# Editing a nanobody against a WXG100 family protein

The surface that this nanobody covered was a mostly helical face, with a small hydrophobic patch bordered by acidic, basic and neutral polar side chains. It belonged to a WXG100 family type VII secretion target from Actinomycetota.

Target sequence: MALFGQDIDQVRQLATQLNAKAGDIEGVIAQLTSAVNSVQWMGPDAERFKADWQGQHVPQLRQVVTALQNASQNANRNATEQQQASV

Starting nanobody (VHH): QVQLVESGGGSVQAGGSLRLSCAASGVTSSIFGLGWFRQAPGKQREFVAAILLLSGKTYYADSVKGRFTITRDNAKNTMYLQMDSLKPEDTAVYYCNAVAYDPGGRAIEYWGQGTQVTVSS

In silico complex, binder last:
Amino acid sequence: MALFGQDIDQVRQLATQLNAKAGDIEGVIAQLTSAVNSVQWMGPDAERFKADWQGQHVPQLRQVVTALQNASQNANRNATEQQQASV
Amino acid sequence: QVQLVESGGGSVQAGGSLRLSCAASGVTSSIFGLGWFRQAPGKQREFVAAILLLSGKTYYADSVKGRFTITRDNAKNTMYLQMDSLKPEDTAVYYCNAVAYDPGGRAIEYWGQGTQVTVSS
């Protein structure tokens, strides 16, 4: 019997994975920001790269973090609604 | 602006333990990573440990794995570094570090003033 209710645990596991992957991406932001801030690299190419890091790459990575967090919250909400409907 | 204050440093014999604390204040809601770095005299500052606020995932330098543990108390905006099996090579000034988003969407590092850890042989 393949019921949507049987997958409540799998949906919660997916939500956990989505949140974990959002965290991994924030780890990338933190680690690369530290590396960019500490590198001994000077000149117009370095300034352009550092501007792109903060102006483009960080915001793009943050959008992915937000999307995964929202997906995780939606998955948990659906699992909770399924659990409540089975009472 | 984020302010970081370290405490818990001191002197200990090799094999002993210490617990460092880092209290964060100010605009702390934008912090997404917390960590510890250390600097011995005449050496470059090196990474020790970090914890990510969203996932709770932790990272450690190879030199401290299995001996140091980073934890966080969400309610107090406080991070801890439990340091066990201390060695003379762990002697350094330990700095608390935070990474936070600013209003413009940049990822900004903040640093504490440091706390001395001295391990005697």

The structures and all changes in binding came from computation, not from measurement. Residue numbers run sequentially along each chain and follow no antibody scheme.

At the start, the binder's CDR1 loop rested on target E26, I29 and A30. CDR2 lay near target D24 and G27, while CDR3 spanned target A30 to N37 and also reached Q54, V58 and R62. Each design was made from the best one so far, called the parent, and compared with it.

1. The first design was S55→Q + E109→L. In CDR2, S55 had grazed target G23, and in CDR3, E109 had rested on target S34 and hydrogen-bonded to N37. The pair was predicted to be tolerated, with no real gain, so the parent stayed. Q55 now lay against target N19 and A20, and L109 against target T33 and N37. The added packing may have offset the lost hydrogen bond.

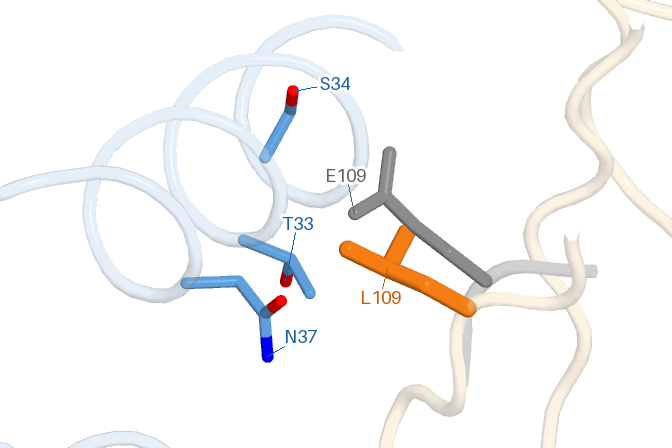
E109→L beside target T33, S34 and N37, with the old side chain in gray, the new one in orange and target residues in blue. The close-ups each come from a single predicted structure, whose polar contacts are dashed; only those that persist from model to model count as bonds in the text.

2. Y101→I + A107→T altered CDR3. Y101 had leaned on target R62, while A107 had fitted against target T33 and V58 and made a backbone hydrogen bond to Q54. The design scored far below the parent. It could not be placed reliably on the target, perhaps because the ring was missed or because threonine crowded the alanine's site.

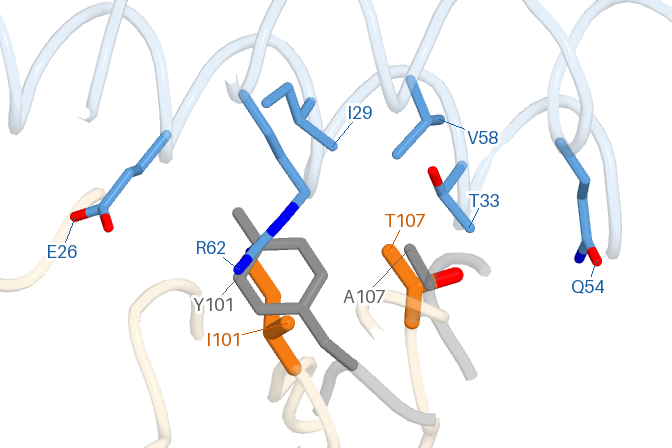
Y101→I + A107→T with target T33, Q54, V58 and R62.

3. F32→D replaced the CDR1 ring that had covered target E26, I29 and A30. This nanobody was predicted to bind far more weakly, and its position was uncertain. Aspartate probably gave up hydrophobic packing while bringing a negative charge close to target E26.

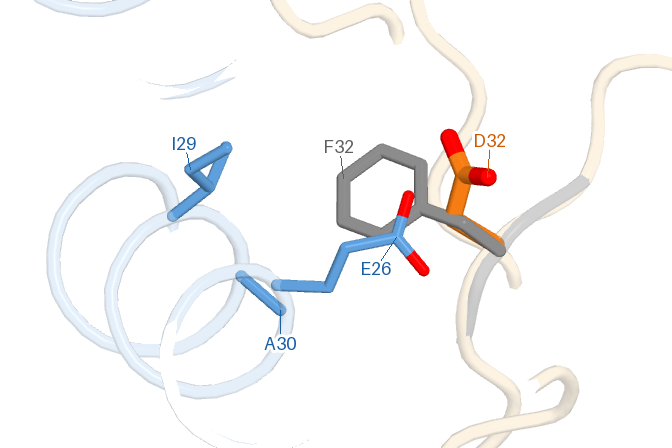
F32→D with target E26, I29 and A30.

4. F32→D + L54→F removed the same ring from target E26, I29 and A30, and put one in CDR2, where L54 had brushed target E26 and Q69. The result was expected to be a much weaker binder. No dependable arrangement emerged, and the new ring evidently could not rescue F32→D.

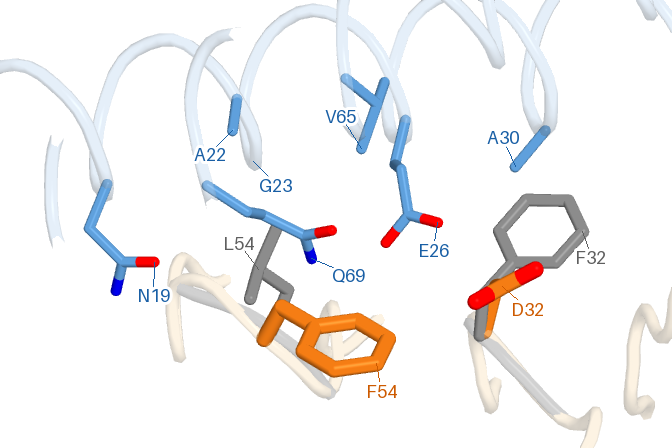
F32→D + L54→F with target G23, E26, A30 and Q69.

5. In Y101→L + R106→T, the original CDR3 residues had lain against target R62 and Q54, respectively. The edits were predicted to be severely damaging, and left no trustworthy contacts to examine. Either shorter side chain might have failed to reach its partner.

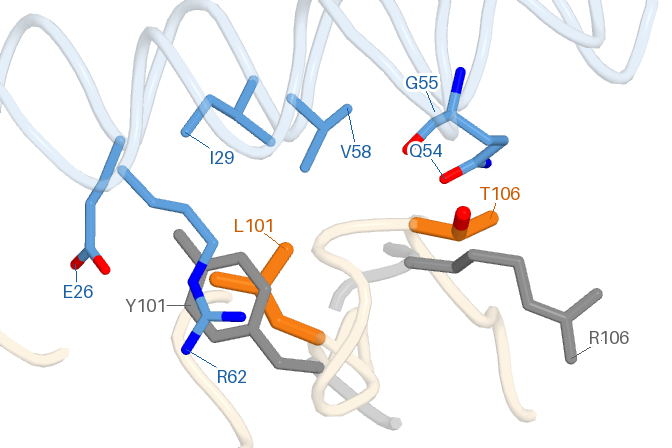
Y101→L + R106→T with target Q54, V58 and R62.

6. Y59→G + Y101→Q exchanged a CDR2 tyrosine that had skimmed target G27 and Q31, along with the CDR3 tyrosine on target R62. Much weaker binding was predicted, without a settled placement. Y101 was becoming a common thread, although glycine could also have loosened CDR2.

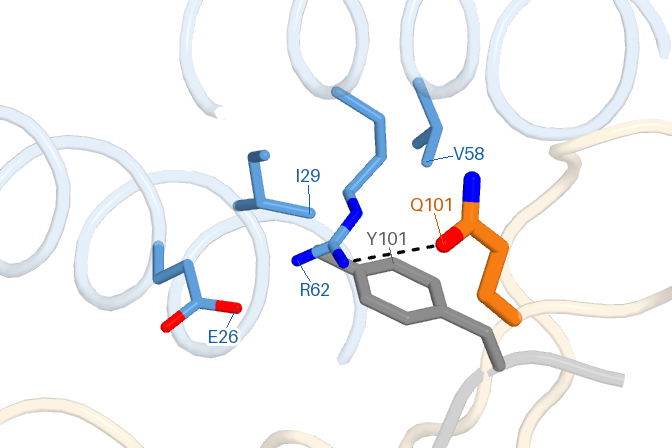
Y101→Q with target E26, I29, V58 and R62.

7. K57→A shortened the CDR2 lysine that had formed a salt bridge with target D24. It scored about level with the parent and was not kept. A57 made no lasting contact, suggesting that the bridge contributed little, as often happens when water competes for both charges.

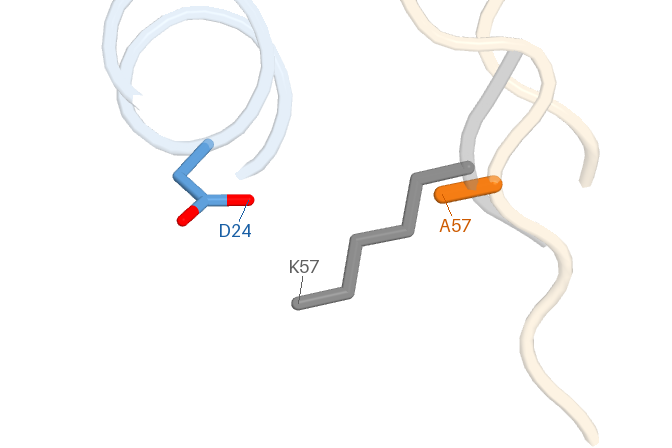
K57→A with target D24.

8. F32→V + Y101→D changed both the ring on target E26, I29 and A30 and the ring on target R62. This design was expected to be a far weaker binder, and its interface was unresolved. A smaller hydrophobe and a possible charge partner for target R62 apparently could not replace the pair of aromatics.

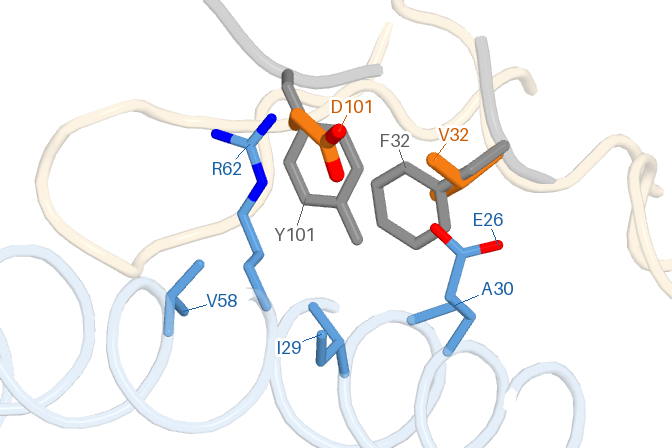
F32→V + Y101→D with target E26, I29, A30 and R62.

9. F32→Y + Y59→F added a hydroxyl to the ring on target E26, I29 and A30, and took one from the ring near target G27 and Q31. The design scored far below the parent, with no reliable fit. The site around binder F32 may have had no room for a polar tip, but the edits were not separated.

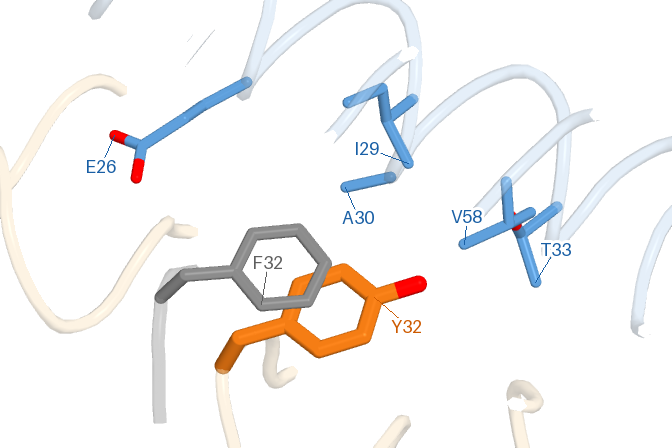
F32→Y with target E26, I29, A30, T33 and V58.

10. L52→T + L54→R replaced two CDR2 leucines. L52 had rested on target E26 and G27, and L54 had only just reached target E26 and Q69. The design was predicted to bind more tightly and became the parent. R54 formed a salt bridge with target E26 and lay along Q69, while T52 lightly touched target G23 and G27. The charge pair seemed the likelier source of the gain, though neither edit was tried alone.

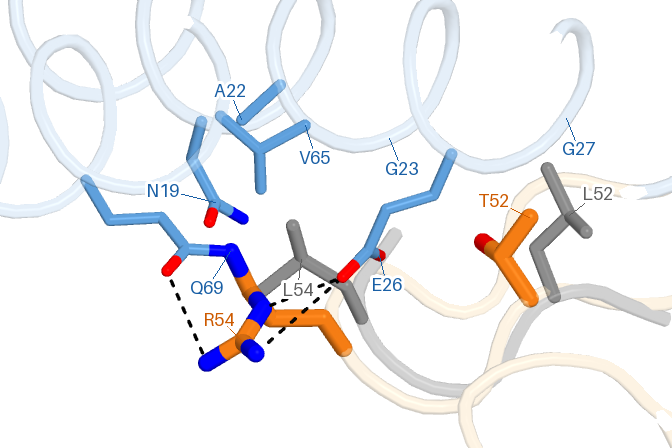
L52→T + L54→R with target G23, E26, G27 and Q69.

11. F32→W + G105→F enlarged both the ring on target E26, I29 and A30 and a CDR3 glycine that had grazed target V58 and R62. The combination was predicted to be highly damaging. No clear binding geometry remained, possibly because one or both rings were too bulky.

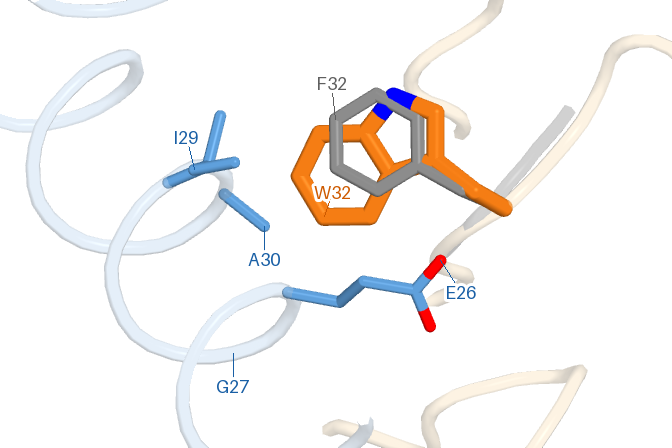
F32→W with target E26, G27, I29 and A30.

12. F32→S + S55→T put a small polar residue where F32 had met target E26, I29 and A30, and added a methyl where S55 had brushed target G23. The nanobody was predicted to bind much more weakly. Its contacts were uncertain, but the loss of the ring was the more plausible cause.

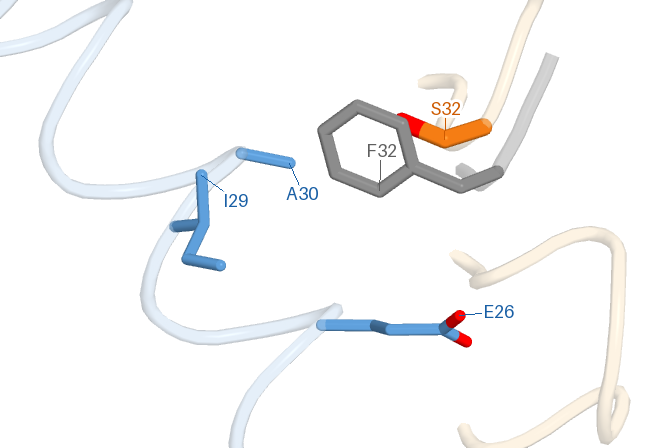
F32→S with target E26, I29 and A30.

13. Y101→E + E109→Y swapped residue types within CDR3, where Y101 had pressed on target R62 and E109 had hydrogen-bonded to target S34 and N37. It scored far below the parent and found no convincing placement. An acid at binder position 101 again seemed a poor substitute for the ring, although the loss of E109's hydrogen bonds could also have mattered.

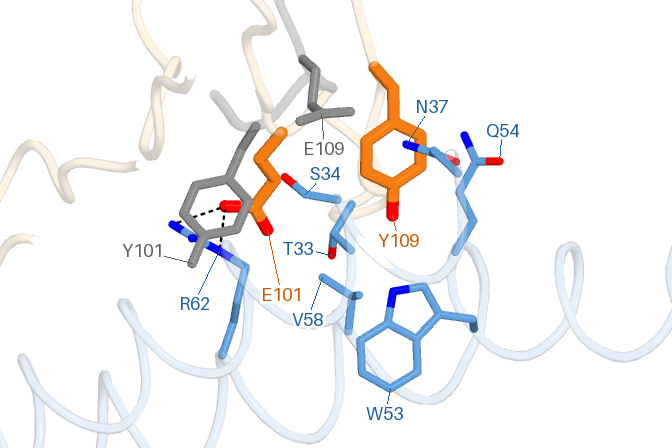
Y101→E + E109→Y with target S34, N37, V58 and R62.

14. F32→E + T52→Y took the ring off target E26, I29 and A30 and introduced one where T52 had skimmed target G23 and G27. A much weaker binder was expected, and the complex was poorly defined. Glutamate probably shared aspartate's difficulties at binder position 32, while the tyrosine's effect remained unknown.

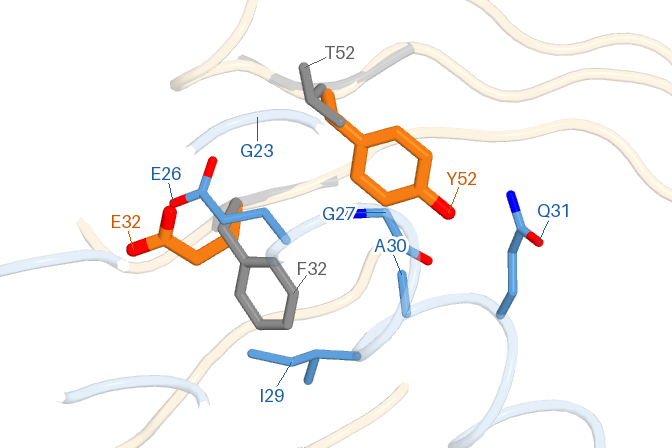
F32→E + T52→Y with target G23, E26, G27, I29 and A30.

15. G33→A + G105→D gave side chains to two glycines. G33 in CDR1 had made no stable contact, and G105 had sat at the fringe of target V58 and R62. The pair was predicted to be advantageous, and both edits were carried forward. D105 lay against target R62 and formed a salt bridge with it, while A33 just reached target A30. The bridge offered a likely explanation, but alanine might also have steadied CDR1.

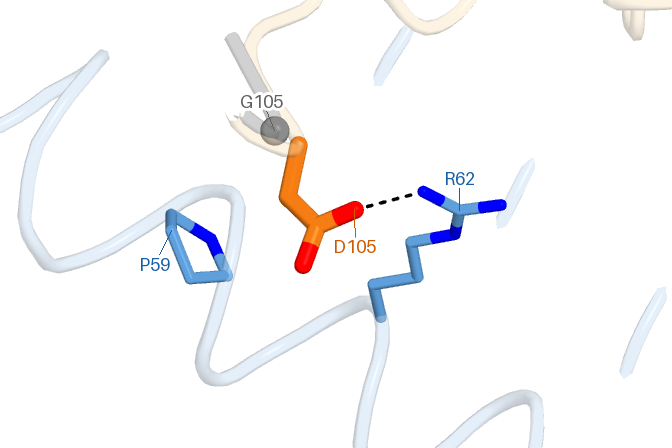
G105→D with target P59 and R62.

16. Y59→T trimmed a CDR2 side chain that now lightly touched target G23, D24 and Q31. Predicted binding was essentially unchanged, and the parent was retained. T59 kept only a faint contact with target Q31, and binder R54 lost its packing against target N19. The ring at this position appeared dispensable, which pointed further toward the Y101 and F32 edits in designs 6 and 9.

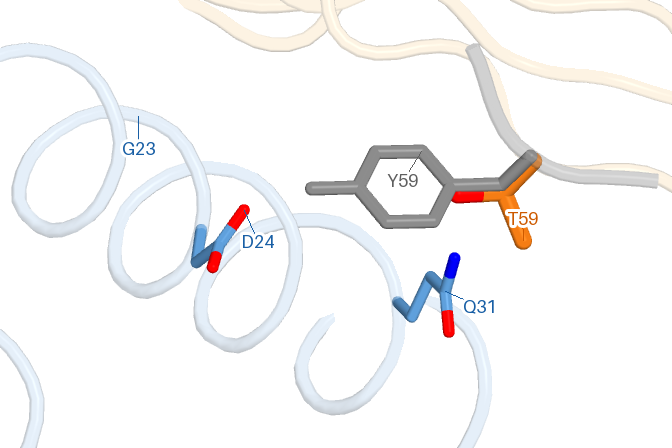
Y59→T with target G23, D24 and Q31.

17. T52→Q lengthened the CDR2 residue that had grazed target G23 and G27. This design scored above the parent and took its place. Q52 settled against target G23. Glycine leaves the helix backbone exposed, and a longer, flexible side chain probably reached that shallow surface better than threonine had.

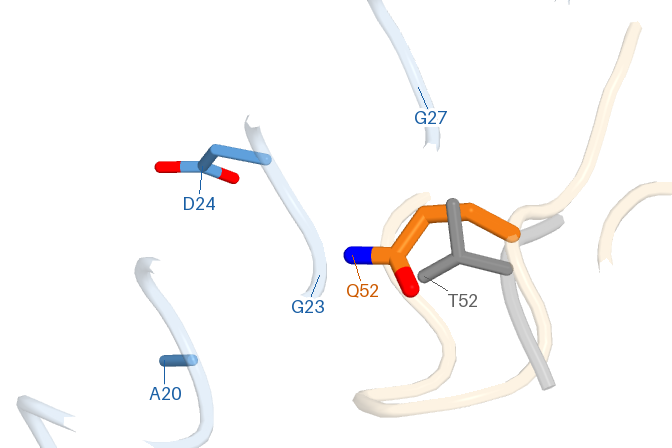
T52→Q with target A20, G23, D24 and G27.

18. R54→L + D105→G restored two starting residues. R54 had bridged to target E26, hydrogen-bonded to N19 and Q69, and lain across N19, A22 and G23, while D105 had paired with target R62. The design was predicted to bind more weakly and was set aside. L54 still met target A22, G23 and Q69, but G105 only brushed target V58 and R62. The lost salt bridges and hydrogen bonds probably explained the decline, though each position's share was unknown.

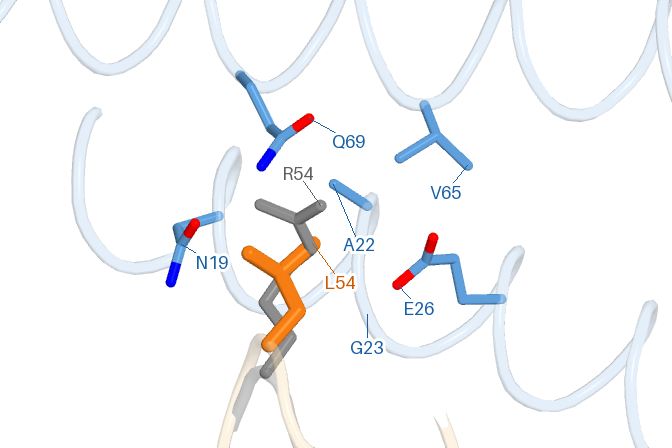
R54→L with target N19, A22, G23, E26 and Q69.

The best overall was design 17, which carried G33→A + L52→Q + L54→R + G105→D relative to the start. It was predicted to bind far more tightly than the starting nanobody, and its interface was modelled with confidence.

Final nanobody: QVQLVESGGGSVQAGGSLRLSCAASGVTSSIFALGWFRQAPGKQREFVAAIQLRSGKTYYADSVKGRFTITRDNAKNTMYLQMDSLKPEDTAVYYCNAVAYDPGDRAIEYWGQGTQVTVSS

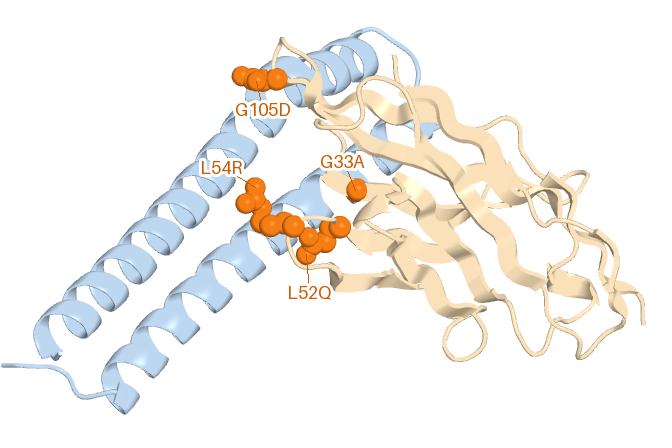
The whole final complex, with the target in pale blue, the binder in pale orange and the side chains that differ from the start as orange spheres.

Against this target, the predictions favored an aromatic core with complementary charges around it. Binder F32 covered target E26, I29 and A30, while binder Y101 leaned on target R62 and, in the final model, hydrogen-bonded to target E26. Every design that replaced either ring scored far below its parent, although only F32→D was tested alone.

Around that core, the predictions favored arginine at binder position 54 facing target E26, aspartate at 105 facing target R62, and glutamine over threonine at 52 against target G23. The evidence for the two charges, as for binder A33, came from paired edits. Binder V99, R106 and the small A107 completed the packing against target A30, T33, Q54 and V58, but their individual importance was not established. Binder positions 55, 57, 59 and 109 each accepted a substitution with little predicted effect, even at the cost of a salt bridge or hydrogen bond. The predictions argued most strongly against removing Y101 or making F32 smaller, larger or more polar.